The target is dynein light chain roadblock, a small eukaryotic subunit of the dynein motor complex. The site combines a loop, a neighbouring strand and one face of a helix, and the binder is a nanobody. All structures and effects on binding described here are computed, and none has been measured.

Target sequence: MAEVEETLKRIQSHKGVIGTMVVNAEGIPIRTTLDNSTTVQYAAVLHQLTVKAKSTVRDIDPQNDLTFLRIRSKKHEIMVAPDKEYLLIAIQNPCE

Starting nanobody: QVQLVESGGGLVQAGGSLRLSCAASGSSVRFYYYGWYRQAPGKQRDFLAVIGRKGSTFYADSVKGRFTISRDNAKNTAYLQMNSLKVEDTAVYYCAALTSNDDGRTYWGQGTQVTVSS

The two are predicted to dock like this:
Amino acid sequence: MAEVEETLKRIQSHKGVIGTMVVNAEGIPIRTTLDNSTTVQYAAVLHQLTVKAKSTVRDIDPQNDLTFLRIRSKKHEIMVAPDKEYLLIAIQNPCE
Amino acid sequence: QVQLVESGGGLVQAGGSLRLSCAASGSSVRFYYYGWYRQAPGKQRDFLAVIGRKGSTFYADSVKGRFTISRDNAKNTAYLQMNSLKVEDTAVYYCAALTSNDDGRTYWGQGTQVTVSS
Repeated sequence: MAEVEETLKRIQSHKGVIGTMVVNAEGIPIRTTLDNSTTVQYAAVLHQLTVKAKSTVRDIDPQNDLTFLRIRSKKHEIMVAPDKEYLLIAIQNPCE
Repeated sequence: QVQLVESGGGLVQAGGSLRLSCAASGSSVRFYYYGWYRQAPGKQRDFLAVIGRKGSTFYADSVKGRFTISRDNAKNTAYLQMNSLKVEDTAVYYCAALTSNDDGRTYWGQGTQVTVSS
């Protein structure tokens, strides 16, 4: 948890970062900088997507592991970094 | 077809307690997450609590310490224990559930009225 808190501090200090959250292995938020309703919605859907992404990477190469997932949309870029049993999630303005 | 049915609402005096239930029926579909929300007249629907399949919980600050979400996976049922009720807790309370299906669909109940009198 101390490692996660240090990482969250660095991420939140970067320009363009709108919010961050930490999600546990069940997809339930444990830390957030966003409002509760947004946090719960994002955590649920991003956790489900990340589980599928992990299995996809391993299905292609069983000796490989997902380390980072980036989702760029019209309004936002969402980054998901698995860290042990947690997901570190950041939402930011799109990068050019 | 999946249905969520809330029950346990009613009239209660301030300071009192009430336990809501949310029963899922009509399918063998398993839910990964249950949530409780509420909506007072003229206001947007507010998040209250969510519980994962293994029992992890997350609460809105406004109800933390007073409300407890729980679930019984064998009965496909979620509960919301509400203690130290206040007049401002008066609202229609909704259960929501997220399935483990590929489409990730969220299901909502019809709601149950909770009225807290002073």

Numbering runs sequentially along each chain, with no antibody scheme. On the target, the loop spans N24 to P29, the strand supplies T32, and the helix presents residues from N36 to K52. The starting nanobody meets the loop mainly through CDR2, while its F47 and F58 lie against the beginning of the helix. Every mutation is in the nanobody, and each candidate is made from, and compared with, the best design so far.

The first candidate, Y33N + D102P, comes out ahead in the prediction. In CDR1, Y33 lay against target G27, I28 and A44. The smaller asparagine still touches I28, and its amide hydrogen bonds to the backbone of E26. Position 102, in CDR3, has no lasting contact either way. Elsewhere, binder R53 and Y59 gain backbone hydrogen bonds to target E26 and N36, while the contacts of Y32 with Q48, V50 with V40 and G55 with E26 drop away. The new polar contacts may explain the gain, though neither mutation is tested alone. Both are carried forward.

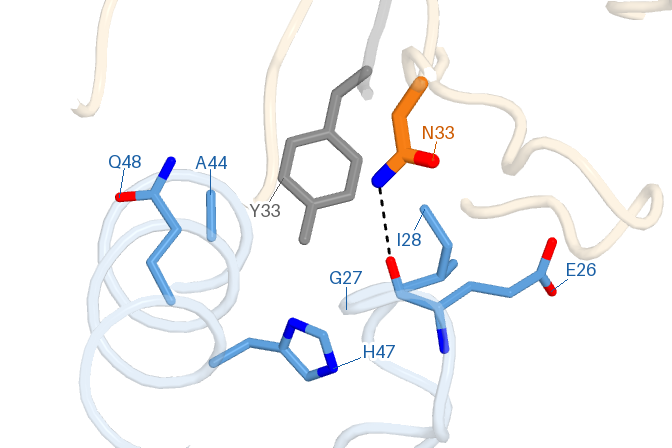
Y33N near target E26, G27, I28 and A44, with the old side chain in gray, the new one in orange and target residues in blue. In every panel, a dashed line is a polar contact in that particular model; the text counts only contacts that most of the models share.

With F58T + N101D, predicted affinity is far lower. F58, in CDR2, spreads its ring over target P29, N36, T39 and V40. Threonine trades all this packing for a hydrogen bond to the backbone of P29, probably a poor exchange on a partly nonpolar patch. CDR3 position 101 only grazes target Q48 before and after.

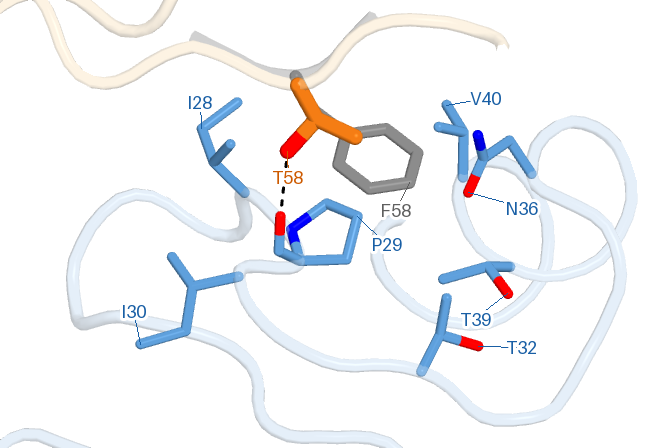
F58T beside target P29, N36, T39 and V40.

G52L + S56P falls far behind in the prediction, and no reliable pose is found. Both positions are in CDR2. G52 sits close to target E26 and I28, where leucine may not fit. S56 hydrogen bonds to target N24 and E26, and proline has neither its hydroxyl nor its backbone NH. Either change could be responsible.

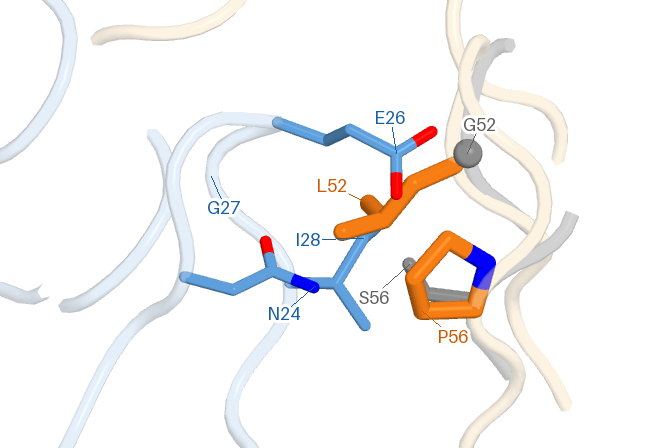
S56P and G52L, laid onto the earlier design's pose, near target N24, E26 and I28.

For S28T + R53S + S100V + N101G, predicted affinity is essentially unchanged. Binder position 28, in CDR1, stays clear of the target. In CDR2, serine keeps the backbone hydrogen bond that R53 made to target E26, suggesting that the arginine side chain is dispensable. In CDR3, V100 loses the serine's faint contacts, and G101 still brushes target Q48. None of these mutations is kept.

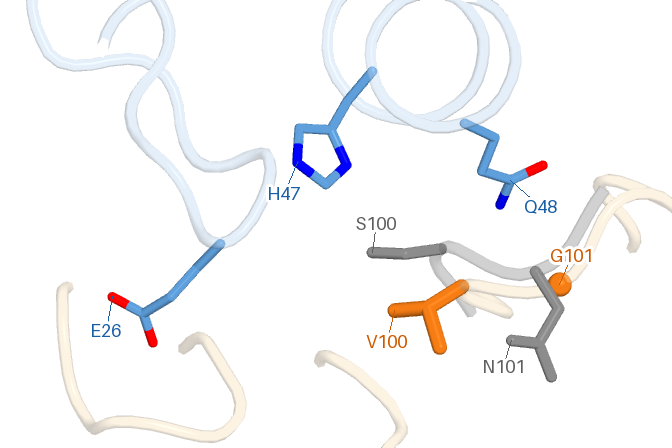
S100V and N101G near target E26, H47 and Q48.

V50L + G52R is far inferior by the score. The model cannot place the nanobody with confidence, so there are no new contacts to read. Previously, V50 in CDR2 rested on target I28. Leucine is a modest change there, whereas arginine replaces glycine with a long, charged side chain right beside the target loop, making crowding at 52 the likelier problem.

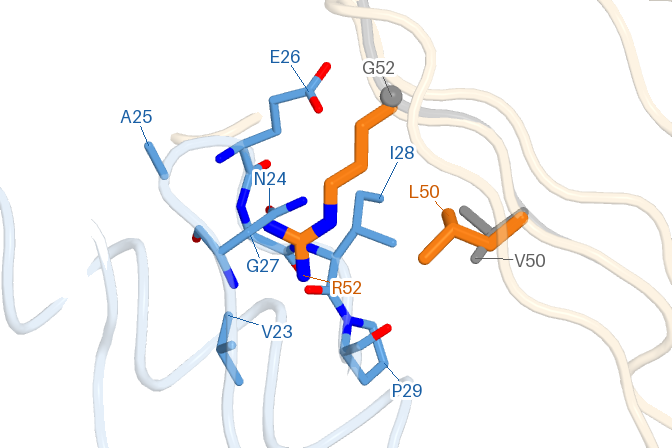
G52R and V50L, laid onto the earlier design's pose, near target E26, I28 and P29.

Predicted affinity decreases sharply with N33F + S56L + Y59F + N101Q, and the pose becomes uncertain. Phenylalanine cannot make the side-chain hydrogen bond from N33 to target E26, and leucine cannot make those from S56 to N24 and E26. Those losses are plausible causes. Y59 bonded to target N36 through backbone, and N101 hardly touched the target, so their replacements are less suspect.

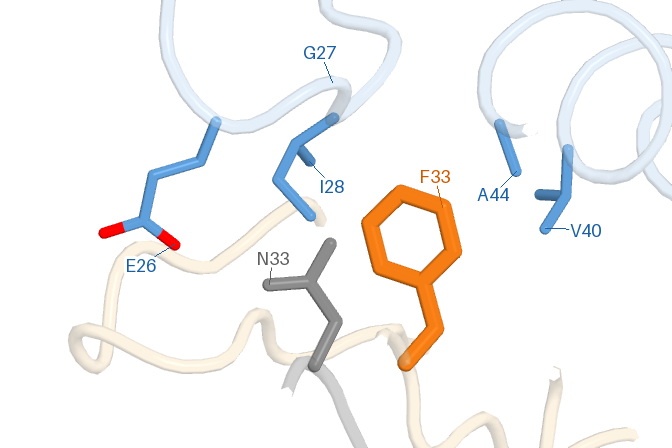
N33F near target E26, G27 and I28.

The candidate N33A + Y34M + T99S + S100V comes out behind in the prediction. Alanine at 33 loses the hydrogen bond to target E26 and only skims I28. Binder position 34 stays out of contact, S99 keeps the backbone hydrogen bond of T99 to target Q48, and position 100 remains marginal. The loss at 33 is the clearest change and a reasonable explanation.

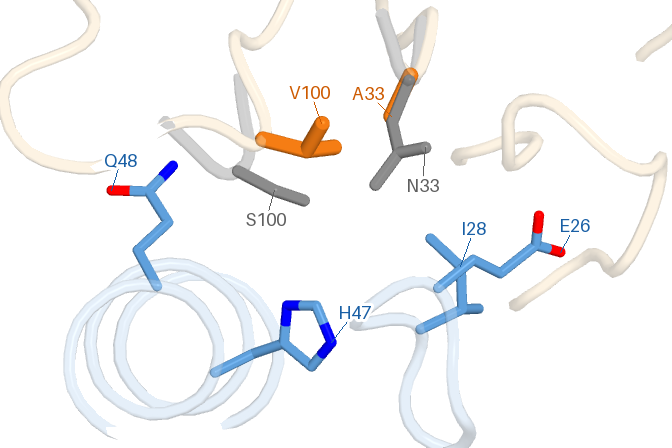
S100V and N33A near target E26, I28, H47 and Q48.

V50T + F58H has much lower predicted affinity and no dependable pose. Both mutations make nonpolar side chains more polar: V50 lay on target I28, and F58 covered the patch from P29 to V40. Histidine keeps an aromatic ring, but a smaller one that is costlier to bury, which may suit this surface poorly.

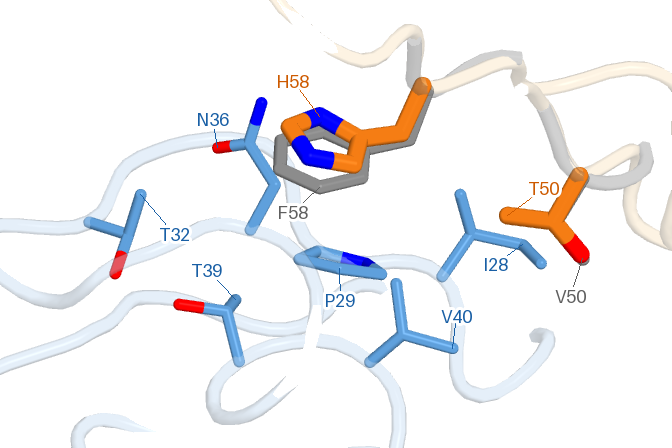
F58H and V50T, laid onto the earlier design's pose, near target I28, P29, N36 and V40.

V50L + G104N finishes about level in the prediction. Leucine rests on target I28 just as valine did. In CDR3, N104 reaches target Q48 and hydrogen bonds to it where glycine had no lasting contact, yet this brings no net benefit, and neither mutation is kept. Since V50L is tolerated here, G52R becomes the stronger suspect in the earlier pairing.

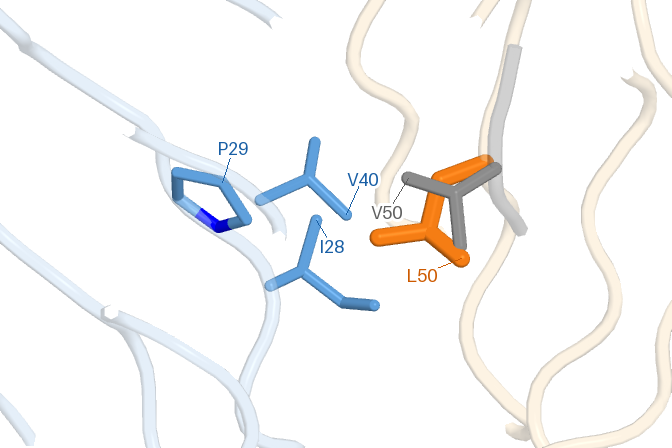
V50L beside target I28, P29 and V40.

With V50I + S56R + F58H + S100Q, predicted affinity drops steeply and the model settles on no trustworthy pose. Arginine replaces the small serine that bonded to target N24 and E26. Its charge might seem to suit a glutamate, but its length probably cannot reproduce that close fit. The phenylalanine over target P29 and V40 is also gone, so the effects, including those at 50 and 100, cannot be separated.

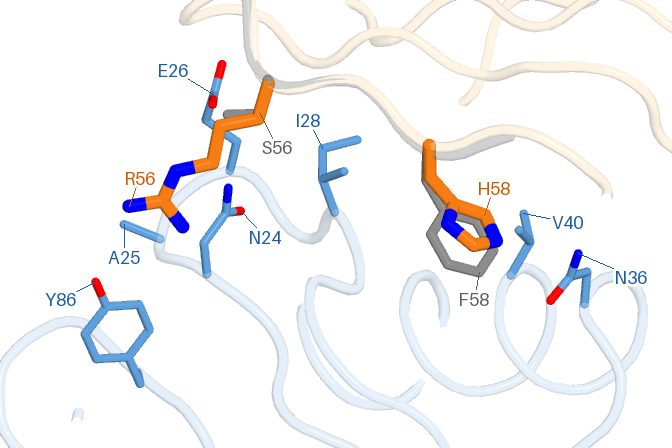
F58H and S56R, laid onto the earlier design's pose, near target N24, E26, N36 and V40.

G52K + S100T ranks far behind in the prediction, again without a credible pose. Serine to threonine is a small change at a position that only brushed target E26, H47 and Q48. Lysine at 52 is the likelier cause: even an attractive charge near target E26 is of little use if there is no room for it.

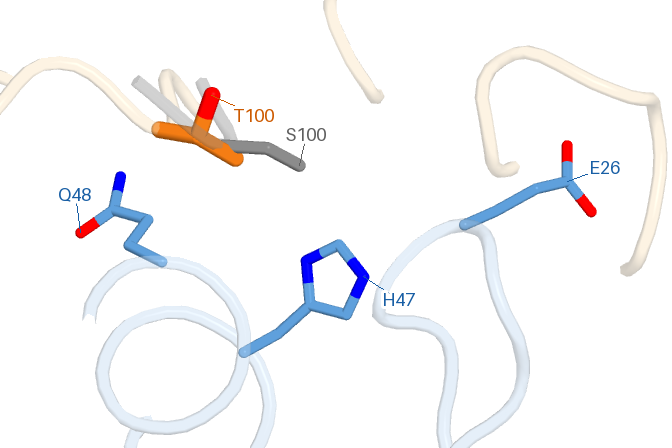
S100T, laid onto the earlier design's pose, near target E26, H47 and Q48.

Predicted affinity increases with S100I + D103E, both in CDR3. Where serine made glancing contacts, isoleucine packs against target E26 and H47, bridging loop and helix. A nonpolar side chain can lie against a glutamate's carbon stem and a histidine's ring, and isoleucine reaches further than the valine tried earlier. Position 103 makes no lasting contact, so this packing is the likely source of the gain. Both mutations join the best design so far.

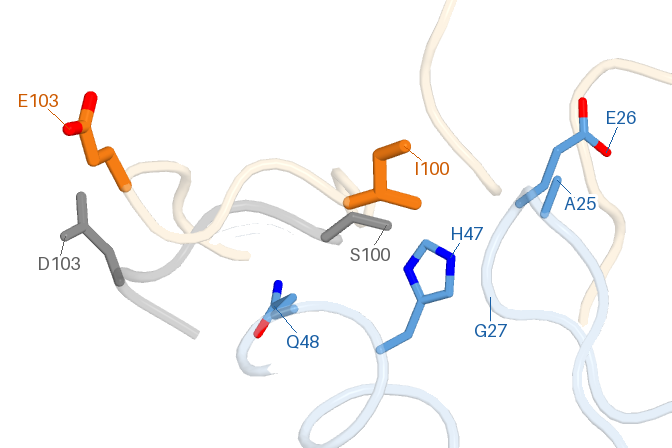
S100I and D103E near target E26, H47 and Q48.

By the score, I51M + F58M is far inferior. Position 51, in CDR2, only grazes target I28 with either side chain. Methionine at 58 still touches target P29, N36 and V40 but loses T32 and T39, which F58 now also covers, and binder N33 comes away from I28. Being nonpolar is apparently not enough at 58, where a broad, rigid ring may matter.

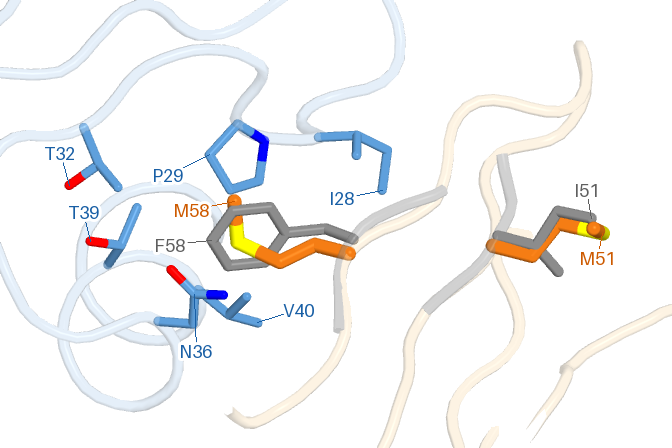
F58M and I51M near target I28, P29, T32, T39 and V40.

T57F + F58N + I100L + N101Q comes out far behind in the prediction. Contacts at binder positions 57, 100 and 101 are unchanged. N58 hydrogen bonds to target N36 and the backbone of P29, and still touches P29, but gives up the packing on T32, T39 and V40. As with threonine, new hydrogen bonds do not seem to repay the loss of the ring.

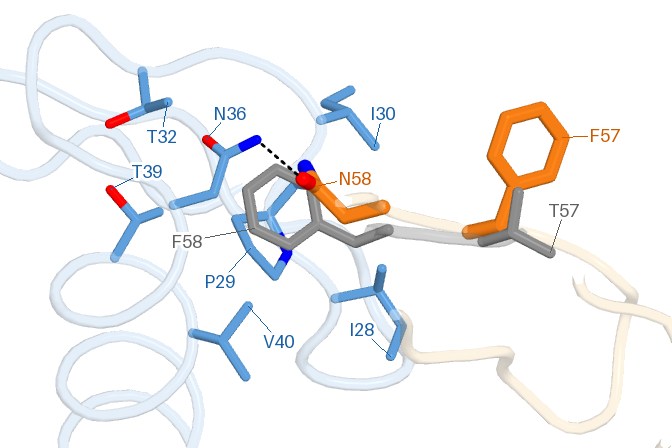
F58N and T57F near target P29, T32, N36, T39 and V40.

For G52A + R53H, predicted affinity is much lower. Alanine presses on target E26 and I28, and H53 makes a backbone hydrogen bond to E26, which arginine was by now only brushing. The one loss is the contact between binder N33 and target I28. These contacts hardly explain so large a drop. Possibly even a methyl group strains the fit, or CDR2 needs a backbone shape that favors glycine.

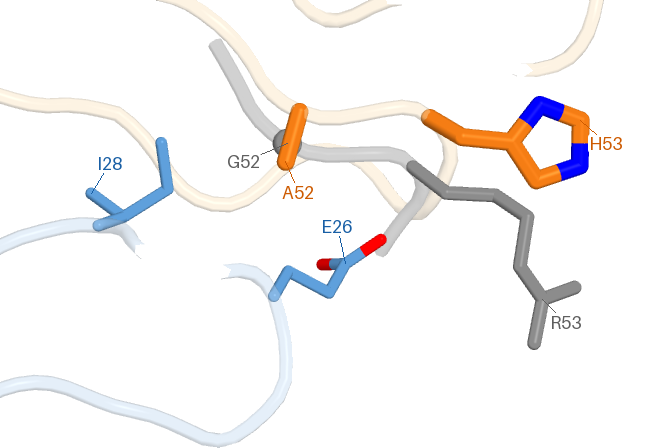
G52A and R53H beside target E26 and I28.

G52M + F58T is also far inferior by the score, with no convincing pose. It puts a long side chain in the narrow space by target E26 and I28 and removes the ring from the P29 and V40 patch. Changes at each position have already accompanied large losses, and either could be the cause here.

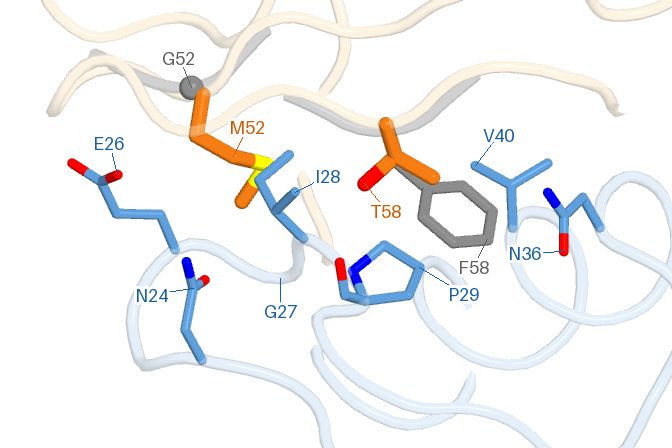
F58T and G52M, laid onto the earlier design's pose, near target E26, I28, P29 and V40.

With R53Y + K54R + L98Y + N101A, predicted affinity is higher. In CDR2, Y53 packs against target E26 and makes a backbone hydrogen bond to it, while R54 keeps the contacts that lysine had with E26. In CDR3, Y98 reaches target A44, which leucine did not, and A101 turns a faint contact with Q48 into a backbone hydrogen bond. Binder G55 regains its bond to E26, although N33 leaves I28. A closer fit to both loop and helix probably accounts for the gain, but no single mutation can be credited. All four are kept.

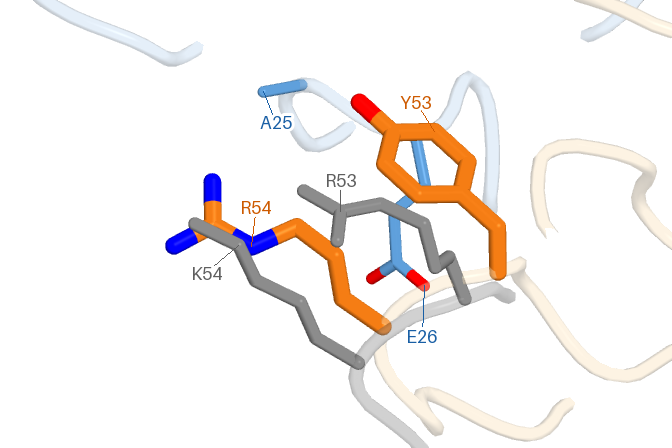
K54R and R53Y beside target A25 and E26.

This candidate is the best overall, carrying Y33N + R53Y + K54R + L98Y + S100I + N101A + D102P + D103E. Its predicted affinity is far higher than that of the start, and its interface is modelled with confidence. Binder P102 now rests on target V51 and K52, and framework D61 hydrogen bonds to target N36.

Final nanobody: QVQLVESGGGLVQAGGSLRLSCAASGSSVRFYNYGWYRQAPGKQRDFLAVIGYRGSTFYADSVKGRFTISRDNAKNTAYLQMNSLKVEDTAVYYCAAYTIAPEGRTYWGQGTQVTVSS

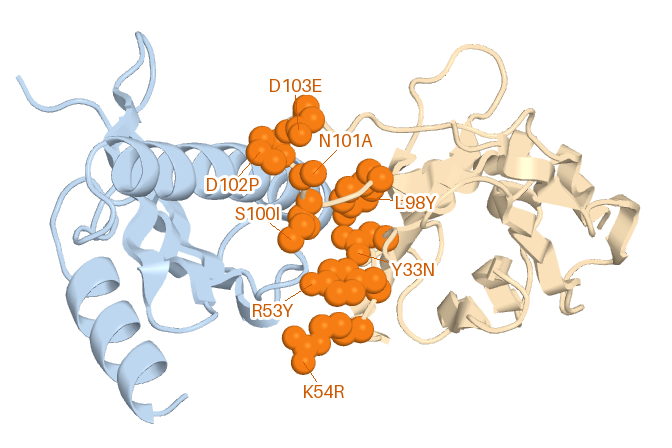
The final complex, with the target in pale blue, the nanobody in pale orange and side chains that differ from the start as orange spheres.

The predictions favor a binder that surrounds target E26 with hydrogen bonds, from an asparagine at 33, a serine at 56 that also reaches target N24, and backbone contacts at 53 to 55. They favor glycine at 52, phenylalanine at 58 over the target patch from P29 to V40, and nonpolar support from binder F47 and a valine or leucine at 50. Further along the helix, the preferred CDR3 has tyrosine at 98 on target A44, isoleucine at 100 between E26 and H47, and backbone bonds to Q48 from 99 and 101.

The changes to avoid are any side chain at 52, proline or bulk at 56, loss of the hydrogen bond at 33, and polar or flexible replacements at 58, bearing in mind that each was tested alongside other mutations. The predicted gains come from keeping that CDR2 core intact and improving the fit around it.